# A two-helix minibinder against a Selenomonas head-tail connector protein

This site on the Selenomonas head-tail connector protein posed a mixed chemical problem: a helical face bearing small and hydrophobic side chains lay beside loops rich in charges and backbone polar groups. A binder had to cover the former while accommodating the latter. All structures and binding effects reported here were computed, not measured.

Target sequence: MAVTLAQVKDYLRIDADHENALLGTFMAAADSYLVAAVDGFTDKLSDTDFASKADMVKLALVSEMYRNRDPSNDQRTSFPYYIQSMIAQLQYWGDVVTEENSS

Starting binder sequence: SIREAIKAIEQLTTEFLKNAKEIIDRLEKALKAGDEDSARDAARNLRDATRAYTLTVIMITERALQ

Backbone model:
């Protein structure tokens, strides 16, 4: 995984250091979820296109966790559709797709 | 697989405990200094980190149970 704490902070526009351990937890959660959700995730990282997509998915996951941290509401539905779709693209990486582009 | 889920949860737990300790250390430092704003912020960070950890373990476990 090439995503660093500095990159996460830049993406989220966080300038201060008092949330670093919180962000570290979100990053670890995103990593563990991808390892569990995507078969052979670590082995697939040798493919630079896969690794770039995985980095984008990790940033999206961390952003979602940071945005949905409101302690007054525990909304434990599955991740938003666009994140689920991105994870599915990692899971089925390299599988045959139809000629109709779904992008 | 179930084995992948167990490994992922074990690694996440190790990282969570490390990060939670850093947040708790910051909370203790703020309380010793009488810095109520920093103490409240650290407490919120600890709750938010704990929630993210708990929800992720649940999601990984639910996927493994399917």

Each mutant was made from, and compared with, the reference, meaning the best design up to that point. Mutations always refer to the 66-residue binder.

## Helix 2 and the flanking target loops

D41Q with I58V, both in helix 2, left predicted binding flat against the starting reference, which was retained. Gln41 still touched target His18 but lacked the hydrogen bond made by Asp41, suggesting that this bond was dispensable. Neither residue at position 58 made a persistent contact.

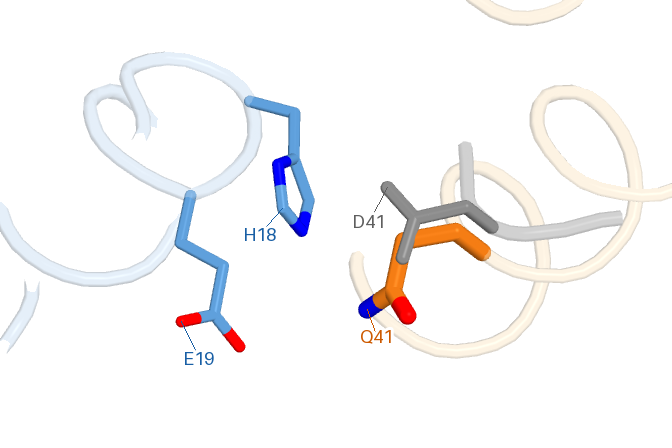
D41Q beside target His18 and Glu19, with the old side chain gray, the new one orange and target residues blue. Dashes in these pictures mark polar contacts in a single prediction; the description keeps to bonds found in a majority of the models.

L12M with M59R was a predicted winner for binding and became the reference. In helix 1, Met12 kept target Ala29 and Ser32 but lost Ala28. In helix 2, Arg59 preserved methionine's packing against target Tyr33 and Phe79 and added a hydrogen bond to the Thr77 backbone. Arginine's aliphatic stem and polar tip plausibly suited aromatic rings beside an exposed loop.

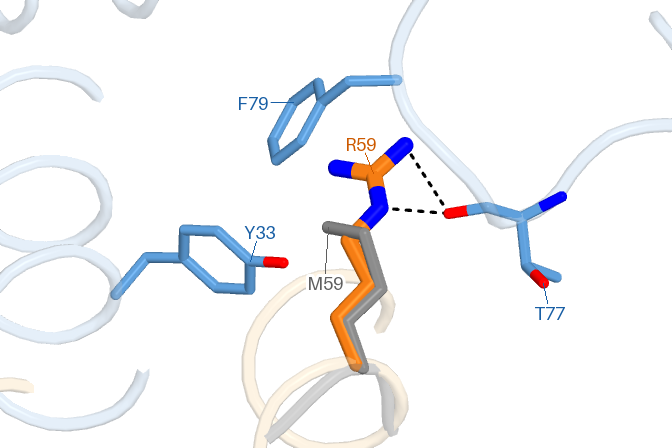
M59R with target Tyr33, Thr77 and Phe79.

Relative to the reference, N45R with R63E appeared to disfavor the modelled complex strongly and was discarded. Asn45 and Arg63 had hydrogen-bonded to the target backbone at His18 and Ala37, respectively. The mutant could not be placed reliably, so disruption of these anchors remained an inference.

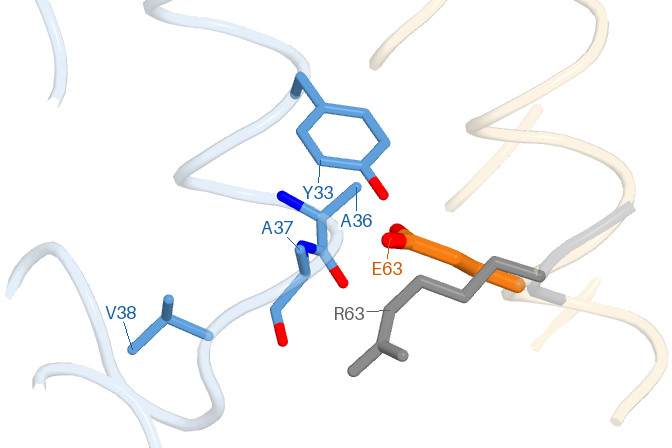
R63E, superimposed on the earlier design's pose, with target Tyr33, Ala36, Ala37 and Val38.

After E4Q and D48L, the binder was predicted to hold the target more tightly, and this mutant became the reference. Position 4 stayed off the interface. Asp48 had touched target Arg69, whereas Leu48 also reached Leu22 and Asp70, and binder Arg44 and Arg47 gained salt bridges to Asp70. Replacing a carboxylate near both a leucine and another acid probably helped.

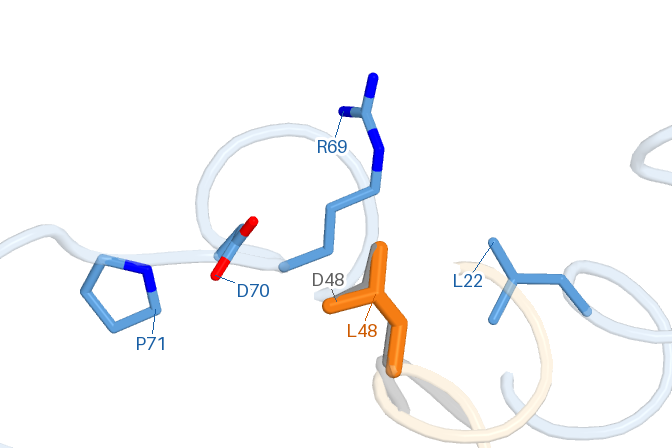
D48L with target Leu22, Arg69, Asp70 and Pro71.

Following F16Y and R59M, the computed complex was less stable, and the reference stood. Either ring at position 16 only grazed target Thr25. Met59 kept the packing but could not donate a hydrogen bond to the target Thr77 backbone, a likely cost. The salt bridges to target Asp70 also disappeared.

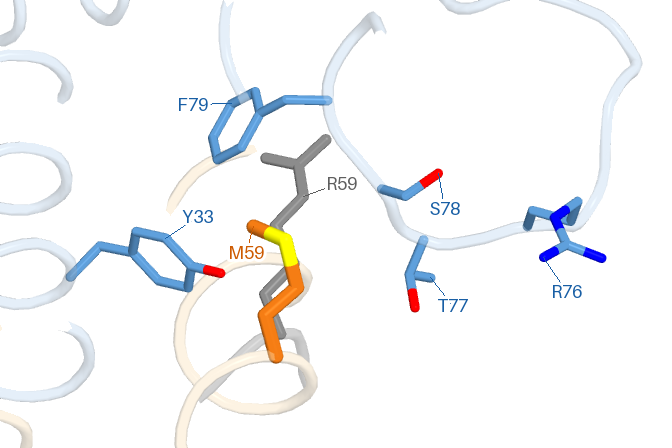
R59M with target Tyr33 and the Arg76 to Phe79 loop.

## Helix 1 and the edges of the site

E22F with R26K left predicted binding level with the reference and was not retained. Phe22 rested on target Ala21, which glutamate had only brushed, while Lys26 lost arginine's hydrogen bond to the target His18 backbone. These effects were presumably either small or offsetting.

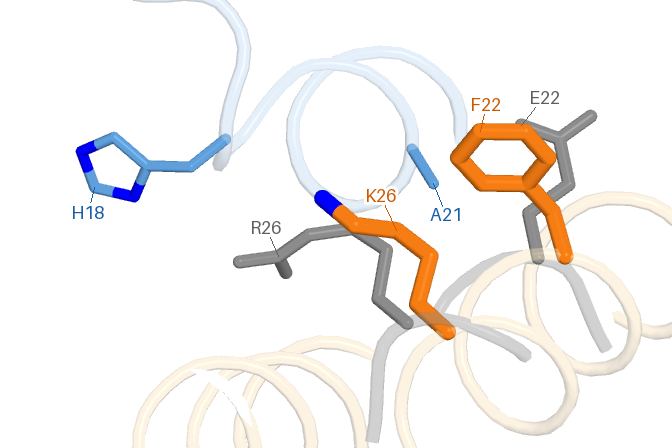
R26K and E22F with target His18 and Ala21.

Q11S with M12S counted as neutral for predicted binding, leaving the reference unchanged. Position 11 remained marginal to the interface. Ser12 gave up methionine's packing on target Ala29 and Ser32, while its backbone hydrogen-bonded to Ser32. A large hydrophobic side chain therefore seemed unnecessary here.

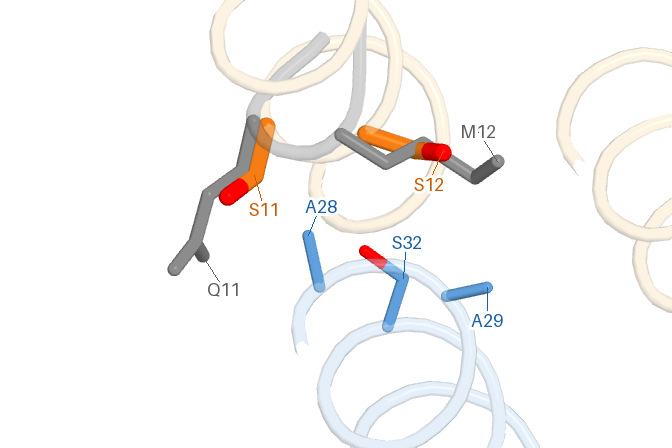
M12S and Q11S with target Ala28, Ala29 and Ser32.

Relative to the reference, Q4L with R44E appeared to favor the modelled complex, and both were carried forward. Leu4 reached target Val35, making a hydrophobic contact that glutamine had lacked. In helix 2, Glu44 gave up the salt bridge to target Asp70 but removed a positive charge near Arg69, whose backbone now accepted a hydrogen bond from binder Arg47. Either mutation could have supplied the gain.

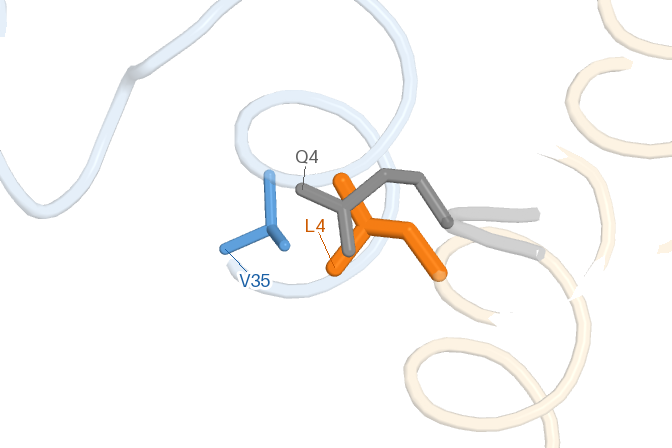
Q4L with target Val35.

## Helix 2 across target Leu22 and Tyr33

After N45K and L48N, the binder was predicted to hold the target far more loosely, and both were rejected. Lys45 added contact with target Glu19, but Asn48 lost Leu22, and binder Arg47 lost its bonds to target Arg69 and Asp74. Both poorer hydrophobic cover and a long cation at position 45 were plausible causes.

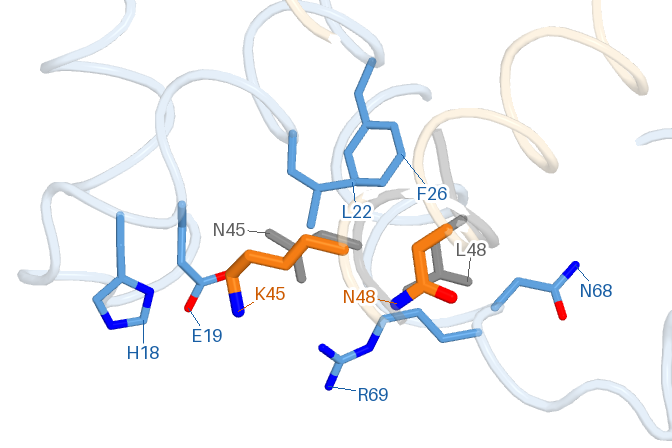
L48N and N45K with target His18, Glu19, Leu22, Phe26, Asn68 and Arg69.

Following E44R and T56V, the computed complex was less stable, so the reference was kept. Val56 added target Tyr33 to threonine's contact with Ala29. Arg44 made no lasting contact, and binder Arg47 lost its hold on target Arg69 and Pro71. The restored positive charge may have unsettled that loop.

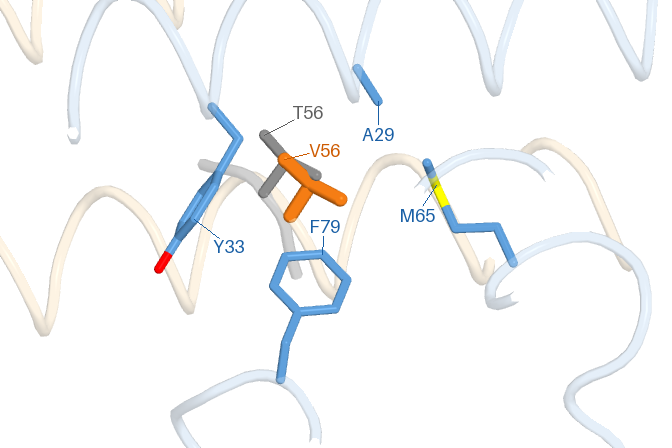
T56V with target Ala29, Tyr33, Met65 and Phe79.

L48N with R59M lowered predicted binding against the reference and was dropped. Asn48 again lost target Leu22, while Met59 lost hydrogen bonds to the target backbone at Arg76 and Thr77. New bonds from the binder to target His18 apparently did not compensate.

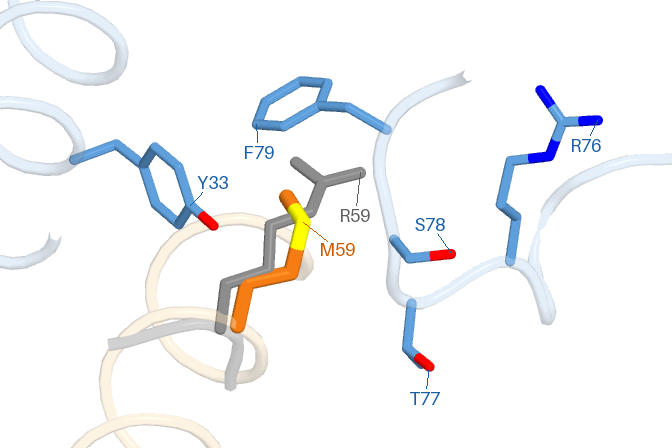
R59M with target Tyr33, Arg76, Thr77, Ser78 and Phe79.

## Helix 1 along the target's helical face

A8V with I23V rated as neutral for predicted binding and was not adopted. Val8 kept alanine's contacts with target Ser32 and also reached Val35, whereas the shorter Val23 drew back from target Ala21. A small gain in packing may have balanced a small loss.

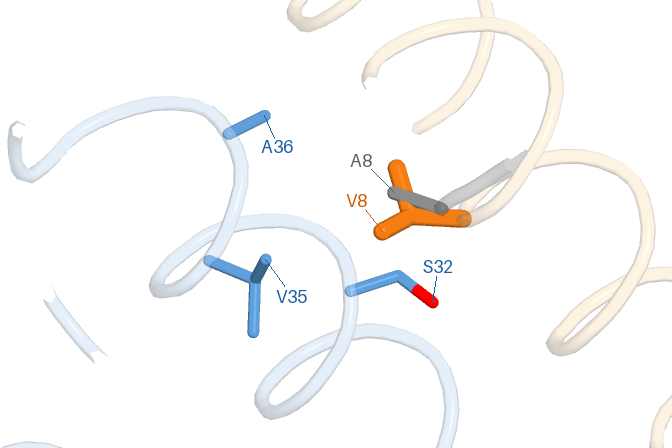
A8V with target Ser32, Val35 and Ala36.

Relative to the reference, M12L with E15L seemed to leave modelled complex formation unaffected, and the reference remained. Leu12 regained target Ala28, which Leu15 touched just as glutamate had. This tolerance of leucine suggested that M59R had driven the earlier gain shared with L12M.

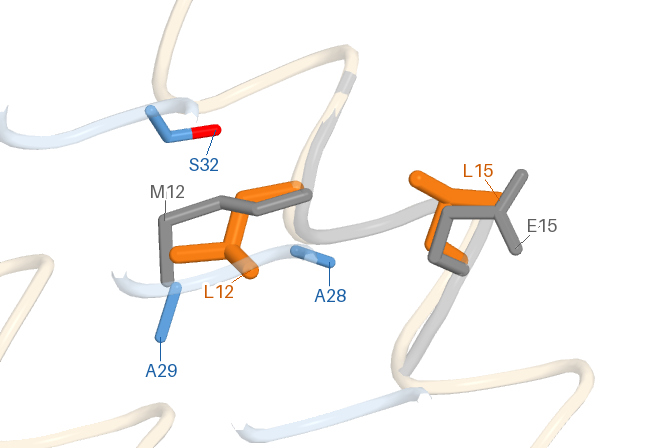
M12L and E15L with target Ala28, Ala29 and Ser32.

## The middle of helix 2

After D41E and A49P, the binder's predicted hold on the target was much looser, and the mutant was discarded. Glu41 exchanged an unfavorable approach to target Glu19 for a hydrogen bond to His18. Pro49 touched target Leu22 in addition to alanine's partner, Thr25. The contacts did not explain so large a loss, but proline lacks an amide hydrogen and may have distorted the helix.

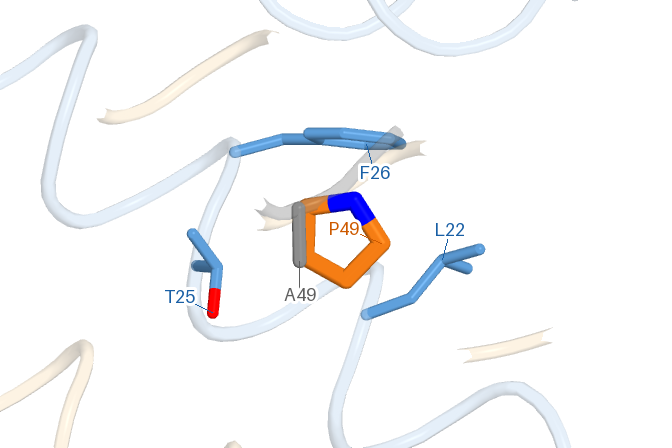
A49P with target Leu22, Thr25 and Phe26.

Following A8N and L55Y, the computed complex was less stable, and neither was kept. Asn8, in helix 1, added hydrogen bonding to target Ser32. Leu55 had lain along target Gln75 to Thr77, whereas Tyr55 reached toward Tyr33 and Phe79 and bonded to the Thr77 backbone. The ring possibly crowded binder Arg59, which lost its Arg76 bond and Thr77 packing.

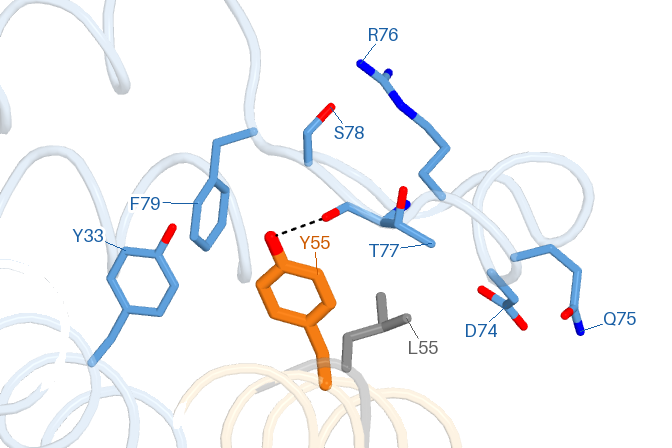
L55Y with target Tyr33 and the Asp74 to Phe79 loop.

R47A with A49M sent predicted binding sharply down against the reference and was rejected. Ala47 lost arginine's hydrogen bond to the target Arg69 backbone, its packing on Pro71 and its salt bridge to Asp74. Met49 spread from target Thr25 onto Ala21 and Leu22, perhaps wedging apart surfaces that alanine had allowed to meet.

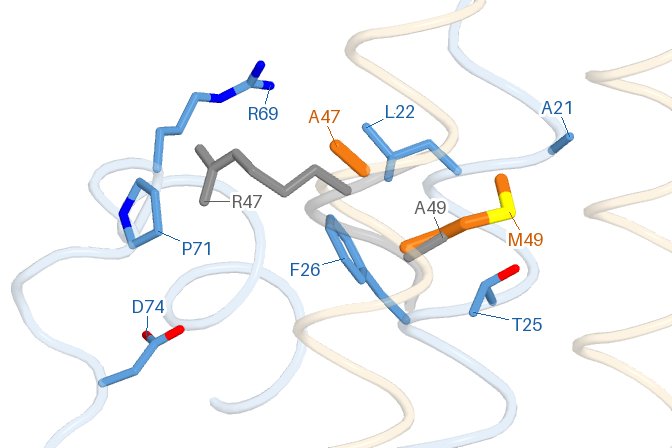
A49M and R47A with target Ala21, Leu22, Thr25, Phe26, Arg69, Pro71 and Asp74.

## Side-chain preferences of the site

The best design carried E4L, L12M, R44E, D48L and M59R. Its predicted binding was far better than that of the starting binder, and its interface was modelled with confidence.

Final binder sequence: SIRLAIKAIEQMTTEFLKNAKEIIDRLEKALKAGDEDSARDAAENLRLATRAYTLTVIRITERALQ

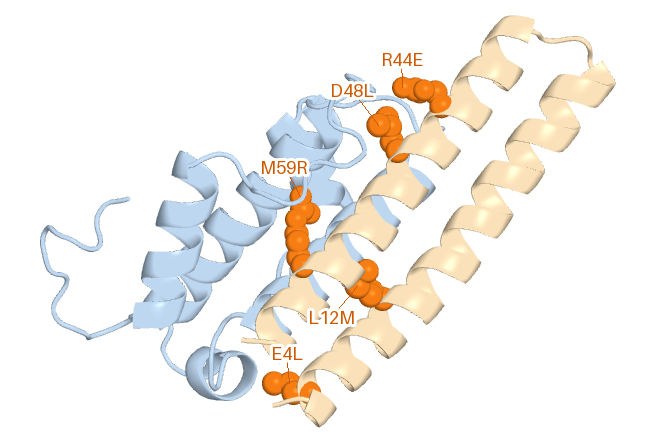
The final complex, with the target pale blue, the binder pale orange and side chains differing from the start as orange spheres.

Because mutations came in pairs, individual preferences remained inferences. The predictions favored an interface carried mainly by helix 2, with leucine at binder position 48 covering target Leu22 and arginine at 59 packing on target Tyr33 and Phe79 while bonding to the loop backbone. Binder Arg47, Arg51 and Arg63 supplied further backbone hydrogen bonds, and Arg47 and Arg51 paired with target Asp74. Leucine at position 4, facing target Val35, was favored together with glutamate at 44, near target Arg69. Binder positions 12, 15, 22, 23 and 26 appeared permissive.

The predictions favored keeping Asn45, a small Ala49 and Leu55 in the binder. They argued against long cations at 45, asparagine at 48, proline or methionine at 49, tyrosine at 55, and removing the arginines that gripped the target backbone.